# Binder variants against tRNA-specific adenosine deaminase

Target, tRNA-specific adenosine deaminase: MDSSPPAAPATVVPTAPADPATPSPFAPSPFDLAMMRLAIDQAHNAAASGEVPVGAILVHRQKVLATGFNQPIGSHDPTAHAEIQALRAGAQLLGNYRLPECELYVTLEPCAMCAGAMLHARLARVVWGAPDPKTGAGGGVLDLFAETRLNHQTKVLGGVLANECGALLREFFASRRRAAR

Starting binder: NKEELKKKLLKKLRKIFLKYLKKHGYLDTKEIYNIALKKLDKQQEEYGMIFVVEIYRKVNKMVREIKKEQ

Computed backbone of the complex, before any changes:
Amino acid sequence: MDSSPPAAPATVVPTAPADPATPSPFAPSPFDLAMMRLAIDQAHNAAASGEVPVGAILVHRQKVLATGFNQPIGSHDPTAHAEIQALRAGAQLLGNYRLPECELYVTLEPCAMCAGAMLHARLARVVWGAPDPKTGAGGGVLDLFAETRLNHQTKVLGGVLANECGALLREFFASRRRAAR
Amino acid sequence: NKEELKKKLLKKLRKIFLKYLKKHGYLDTKEIYNIALKKLDKQQEEYGMIFVVEIYRKVNKMVREIKKEQ
């Protein structure tokens, strides 16, 4: 009765491609880039309405199914985020709240509310643009997509057109500061 | 020939959107995008996503420009 517990294993680099000699599955496809550009177009619709410019595109089986843009001020609805608008519209069109063959493209890392909605919808994959260190639930503040104890895991690809998506937000807030002067 | 098809589709969509505006007095962004999605569903299957994406982007710009004139 004299054996010692083994030493704790050393921590190694947490993330790597499945095979370094092959293309990384974390790289966006041309389709992913095209969808994110459409989401950016929706973000401009939010900005034109005086809303923080966040846009979303819901895709079903490689086809655009629905769109959304941020509207909480204009709709008087704290849940009227781009993601929620796109999910609601897509669910109505398919006649189902579960969207397991759908992928969502959004210009900003989802908050906890939207991440939860995606998990409830059994969304297959989410692709997001700019990180959100203040409210992001895809690694910014917390990571709901990494929580294996939940009854669904949505696949994640972040940082697609991140600089362009981030610049859109920065330009929006800079423009509002100029208009207030 | 794809460029001629794009021009014809955009002209058709503009006519539909202007008729909608004349009838209702404003453009409902959600309804306008639903109209565009339905009109382009066949073209997405036949001509591919890149072709359809260019049209969606031009539709989005067209809708914003028409709304600014209200």

All structures and effects on binding described here come from computer prediction, and none has been measured in a laboratory.

## Helices 2 and 3 around target K63 and D41

The variant carrying binder mutations Q44S and R57P loses predicted binding strength against the starting design. Binder Q44, in helix 2, originally rests against target K63, while binder R57, in helix 3, lies along target R37 and forms a salt bridge with target D41. The variant has no reliable placement on the target. Proline removes the charge and tends to break helices, either of which could contribute.

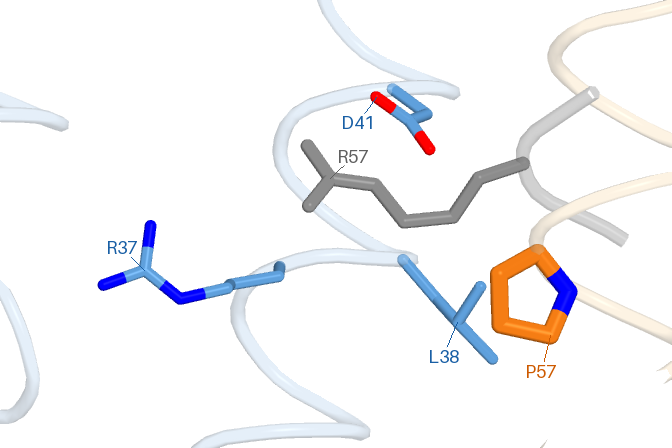
Binder R57P near target R37, L38 and D41, with the old side chain gray, the new one orange and target residues blue. The close-ups each come from a single predicted structure, whose polar contacts are dashed; a bond that most other predictions lack is treated as absent in the text.

Pairing L37W with R57T pushes predicted binding downward. Binder L37, in helix 2, normally meets target V64, but the new contacts cannot be modelled with confidence. Tryptophan may be too bulky there, and threonine cannot replace arginine's salt bridge.

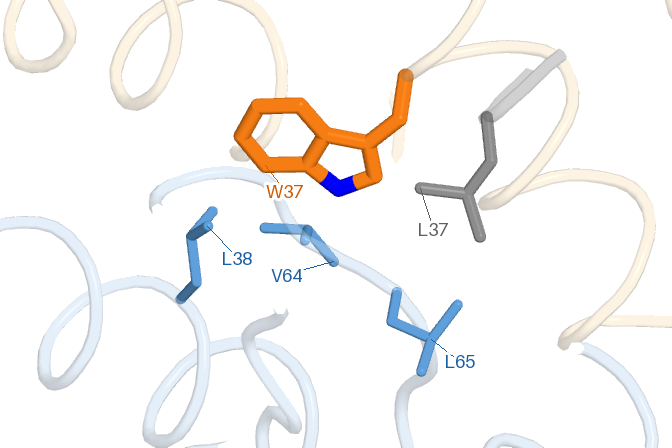
Binder L37W beside target L38, V64 and L65.

As a result of Q44S and R57N, computed affinity decreases. No dependable binding arrangement emerges. Asparagine is less disruptive to a helix than proline, so the lost charge opposite target D41, the shorter reach toward target K63, or both may matter.

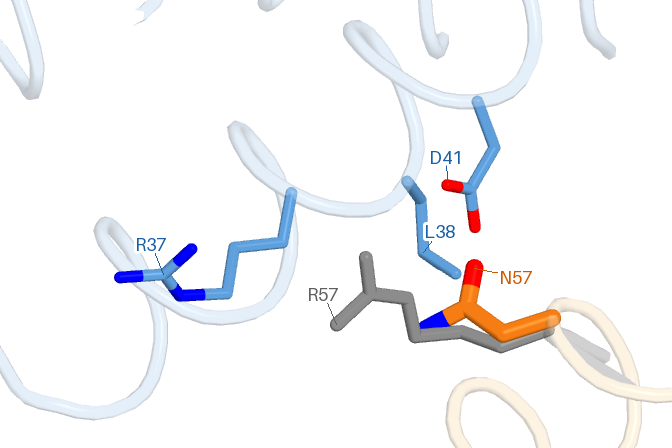
Binder R57N, laid onto the earlier design's pose, with target R37, L38 and D41.

The Q44A and R64E variant is predicted to bind the target worse. It keeps binder R57, yet its position on the target is uncertain. Alanine trims the side chain that meets target K63, and glutamate reverses the charge of a helix 3 residue that only grazes target H44 and N45.

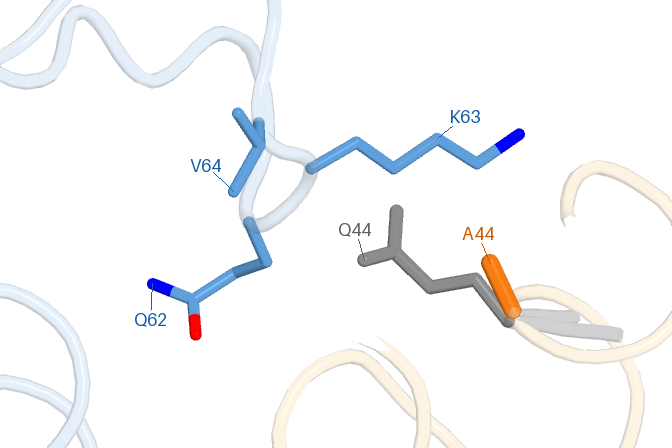
Binder Q44A, laid onto the earlier design's pose, with target Q62, K63 and V64.

The modelled interaction made by the Y56I, N60E and R64H variant loses strength against the running best. Binder Y56 originally covers target L38 and V64, and binder N60 hydrogen-bonds to target N45 and the backbone of target D41. The new geometry is unresolved, but isoleucine offers less surface, and glutamate could be repelled by target D41.

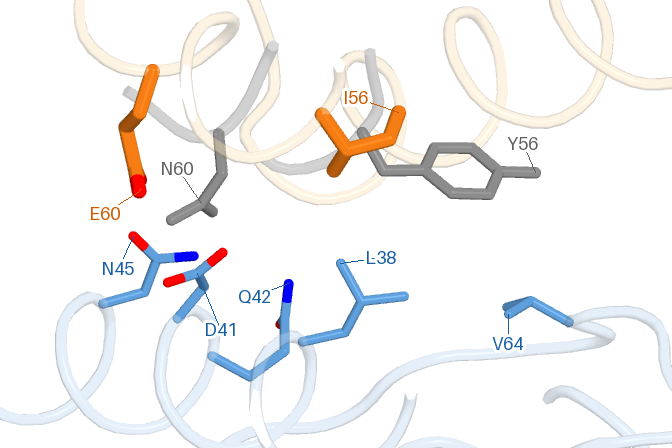
Binder N60E and Y56I among target L38, D41, Q42, N45 and V64.

## Helix 2 along the target strand

Together, T29I and L37M leave predicted binding basically where it is. Binder I29 meets target F69 as threonine does. Binder M37 keeps target V64 and extends to L65 and A66, while binder Q44 gains a hydrogen bond to the backbone of target Q62. The extra contacts bring no evident benefit, and neither mutation is kept.

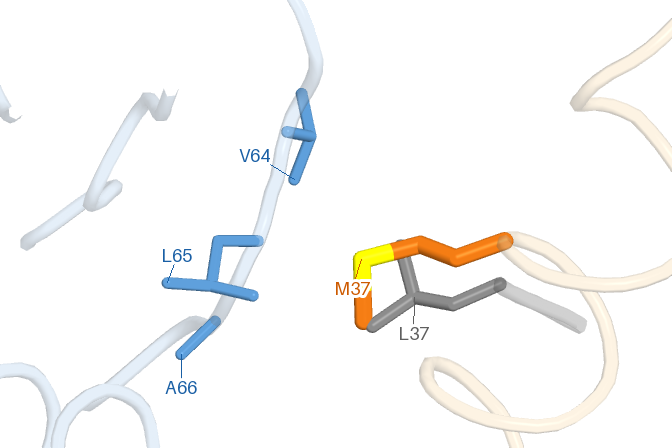
Binder L37M against target V64, L65 and A66.

With D41W, Q44Y and Y56L, expected affinity decreases. The mutations remove the binder aspartate that pairs with target K63, put large rings near that lysine, and shrink the side chain covering target L38 and V64. Without a trustworthy model of the complex, crowding and lost coverage both remain possible causes.

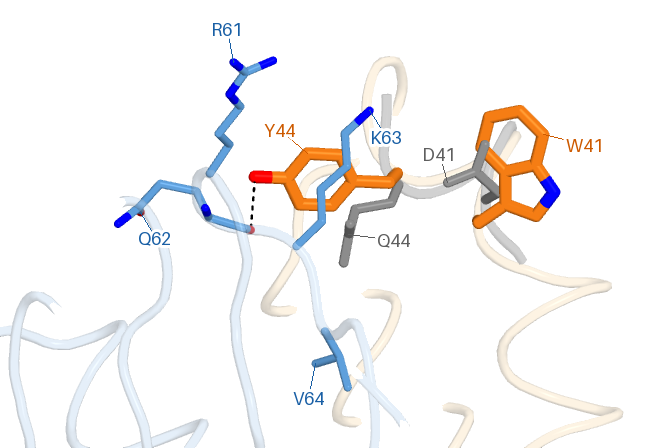
Binder Q44Y and D41W near target R61, Q62, K63 and V64.

The Y33F variant is predicted to bind the target about equally. Binder Y33 only brushes target Q42, N45 and T67, whereas phenylalanine, lacking the hydroxyl, settles against T67. The hydroxyl seems dispensable here, and the starting design remains the running best.

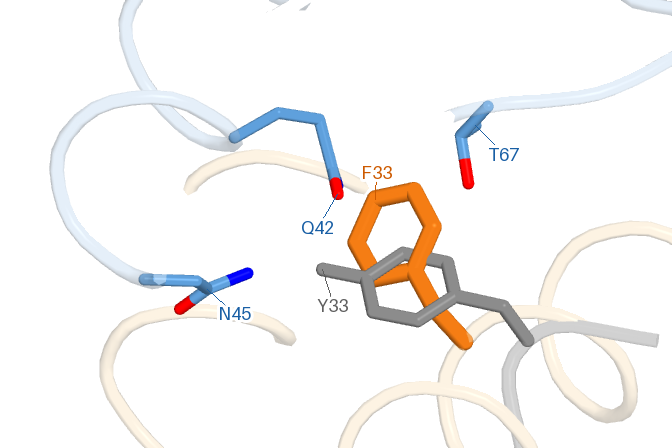
Binder Y33F beside target Q42, N45 and T67.

## Helix 3 at the hydrophobic patch around target F31

The predicted interaction made by the D41E and M49Y variant gains strength over the running best. Binder M49 lies against target F31 and M35; tyrosine instead covers F31 and A34 and hydrogen-bonds to the F31 backbone. Binder E41 gives up the salt bridge to target K63, and binder N60 loses its packing against target D41. The ring's new contacts may outweigh these losses, although this variant does not separate the mutations. Both carry forward.

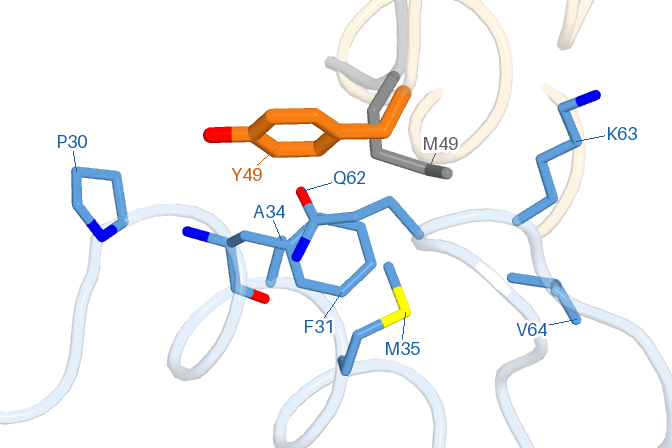
Binder M49Y with target P30, F31, A34, M35, Q62, K63 and V64.

On its own, Y49I pushes computed binding upward. Isoleucine trades the tyrosine's contacts for purely nonpolar ones with target F31 and M35, so the hydrogen bond appears optional. Elsewhere, binder V53 gains contact with target A34, binder Y33 meets target T67, and binder Q44 moves its hydrogen bond from the backbone of target V64 to that of Q62. The gain may reflect this wider adjustment, and the variant becomes the running best.

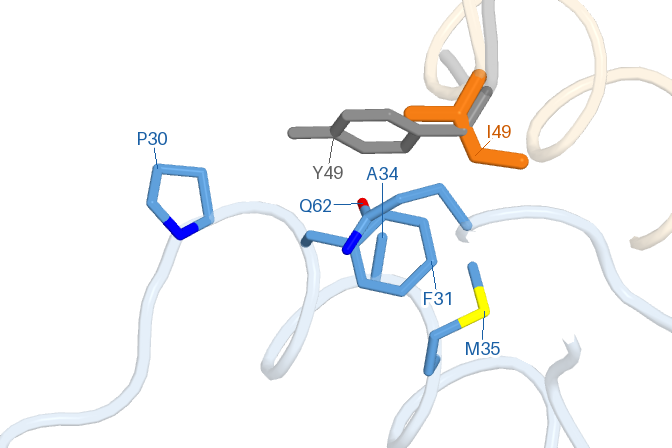
Binder Y49I with target P30, F31, A34, M35 and Q62.

As a result of T29P, Q43Y and I49Y, predicted affinity increases. Binder P29 keeps the contact with target F69, and binder position 43 has no lasting target contact before or after. Binder Y49 recovers its contacts with target F31 and A34, including the hydrogen bond, while binder R57 loses packing against target D41.

These contacts do not explain the gain. Since isoleucine outranks tyrosine in the preceding comparison, the benefit plausibly comes from T29P or Q43Y, perhaps through the shape of helix 2. All three mutations are kept.

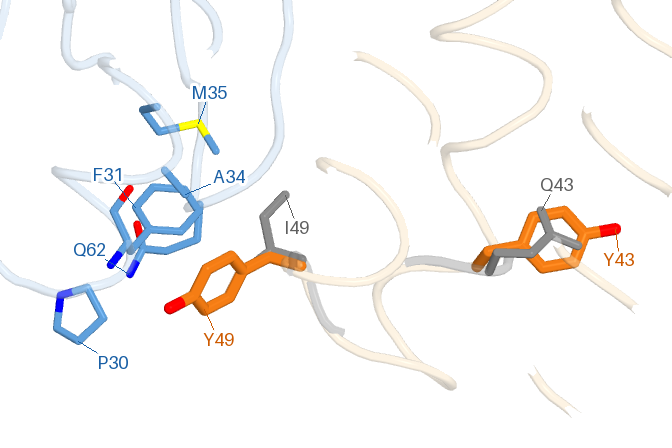
Binder I49Y and Q43Y with target P30, F31, A34, M35 and Q62.

The Y33L and V53I variant is expected to bind the target worse. In the running best, binder Y33 hydrogen-bonds to target N45, whereas leucine only skims target Q42 and T67. Binder I53 keeps target L38 but exchanges A34 for M35, and binder Y49 also loses target A34. A new hydrogen bond from binder N60 to target Q42 apparently does not make up for the missing ring, the uncovered alanine, or both.

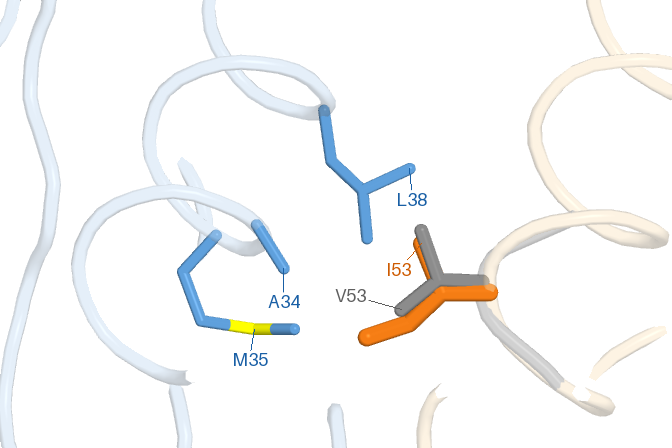
Binder V53I against target A34, M35 and L38.

The modelled interaction made by the Y49V variant loses a great deal of strength against the running best. Valine still touches target F31 but loses the backbone hydrogen bond and target A34. Isoleucine does well without that bond, so the likely problem is reach: methionine and isoleucine extend to target M35, tyrosine to A34, and valine to neither. Binder Y49 stays.

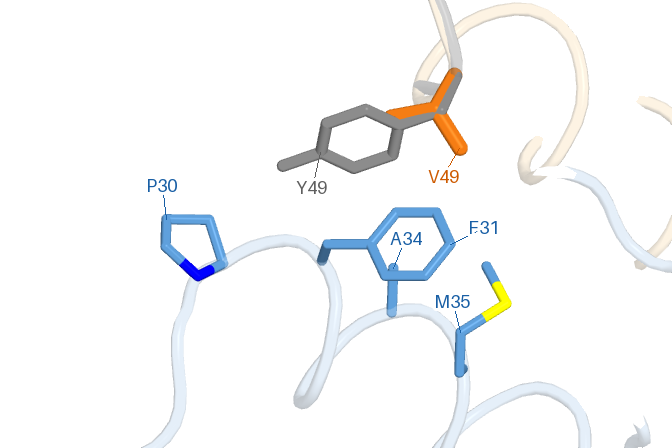
Binder Y49V beside target P30, F31, A34 and M35.

## Helix 2 opposite target K63 and T67

Basically, E41D moves predicted binding neither up nor down. Binder E41 has no stable partner on the target, and aspartate restores the salt bridge to target K63, while binder R57 loses packing against target R37. The bridge may be worth little, as is common when charged groups must give up contact with water to pair. Glutamate stays in the running best.

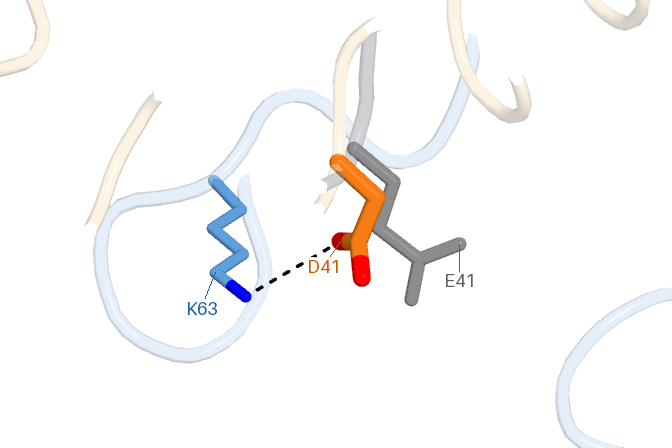
Binder E41D opposite target K63.

As a result of F17V and Y33F, computed affinity increases sharply. Binder position 17, in helix 1, makes no persistent target contact with either side chain. At binder position 33, a hydrogen bond to target N45 gives way to ring packing against target T67. Binder P29 shifts from target F69 to N45, binder K30 takes over target F69, and binder R57 again lies against target D41.

Y33F alone makes little difference in the starting design, so the gain may depend on F17V changing how the binder's helices sit together, or on the mutations kept in between. Both mutations carry forward.

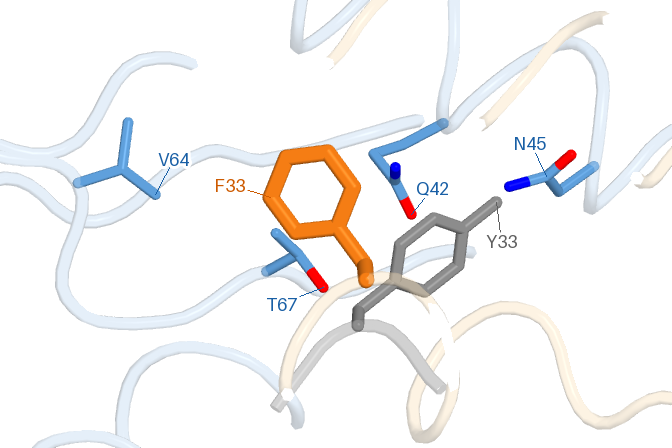
Binder Y33F among target Q42, N45, V64 and T67.

## The whole interface

The best design overall carries F17V, T29P, Y33F, D41E, Q43Y and M49Y. It is predicted to bind far better than the start, with a confidently modelled interface.

Final binder: NKEELKKKLLKKLRKIVLKYLKKHGYLDPKEIFNIALKKLEKYQEEYGYIFVVEIYRKVNKMVREIKKEQ

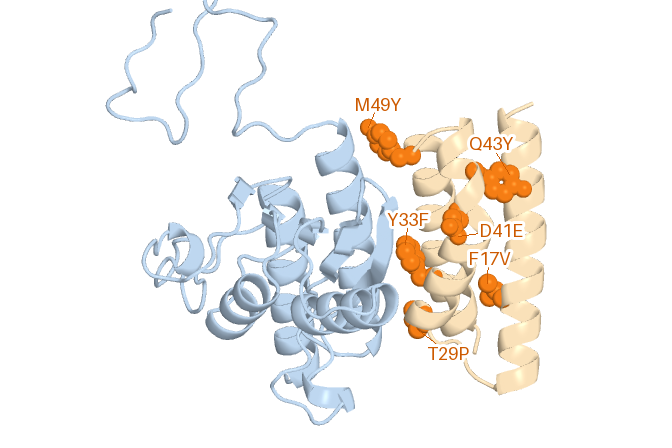
The final complex, with the target pale blue, the binder pale orange and side chains that differ from the start as orange spheres.

On binder helix 3, the predictions favor nonpolar coverage of target F31, A34 and L38: tyrosine or isoleucine at position 49, alongside V53 and Y56. Polar contacts follow, with binder R57 pairing with target D41, binder N60 hydrogen-bonding to target N45 and the D41 backbone, and binder R64 resting against target H44.

On helix 2, the favored design sets binder F33 against target T67, binder L37 against target V64 and binder Q44 within hydrogen-bonding reach of the target Q62 backbone. Binder E45 pairs with target K63, and either acidic residue serves at binder position 41. Binder P29 meets target N45, while binder K30 contacts target F69 and hydrogen-bonds to Q71.

The clearest thing to avoid, by these predictions, is a side chain as short as valine at binder position 49. They also disfavor variants that replace binder Q44, Y56 or R57, and the pairing of Y33L with V53I, although those changes appear only in combination and their individual costs remain uncertain.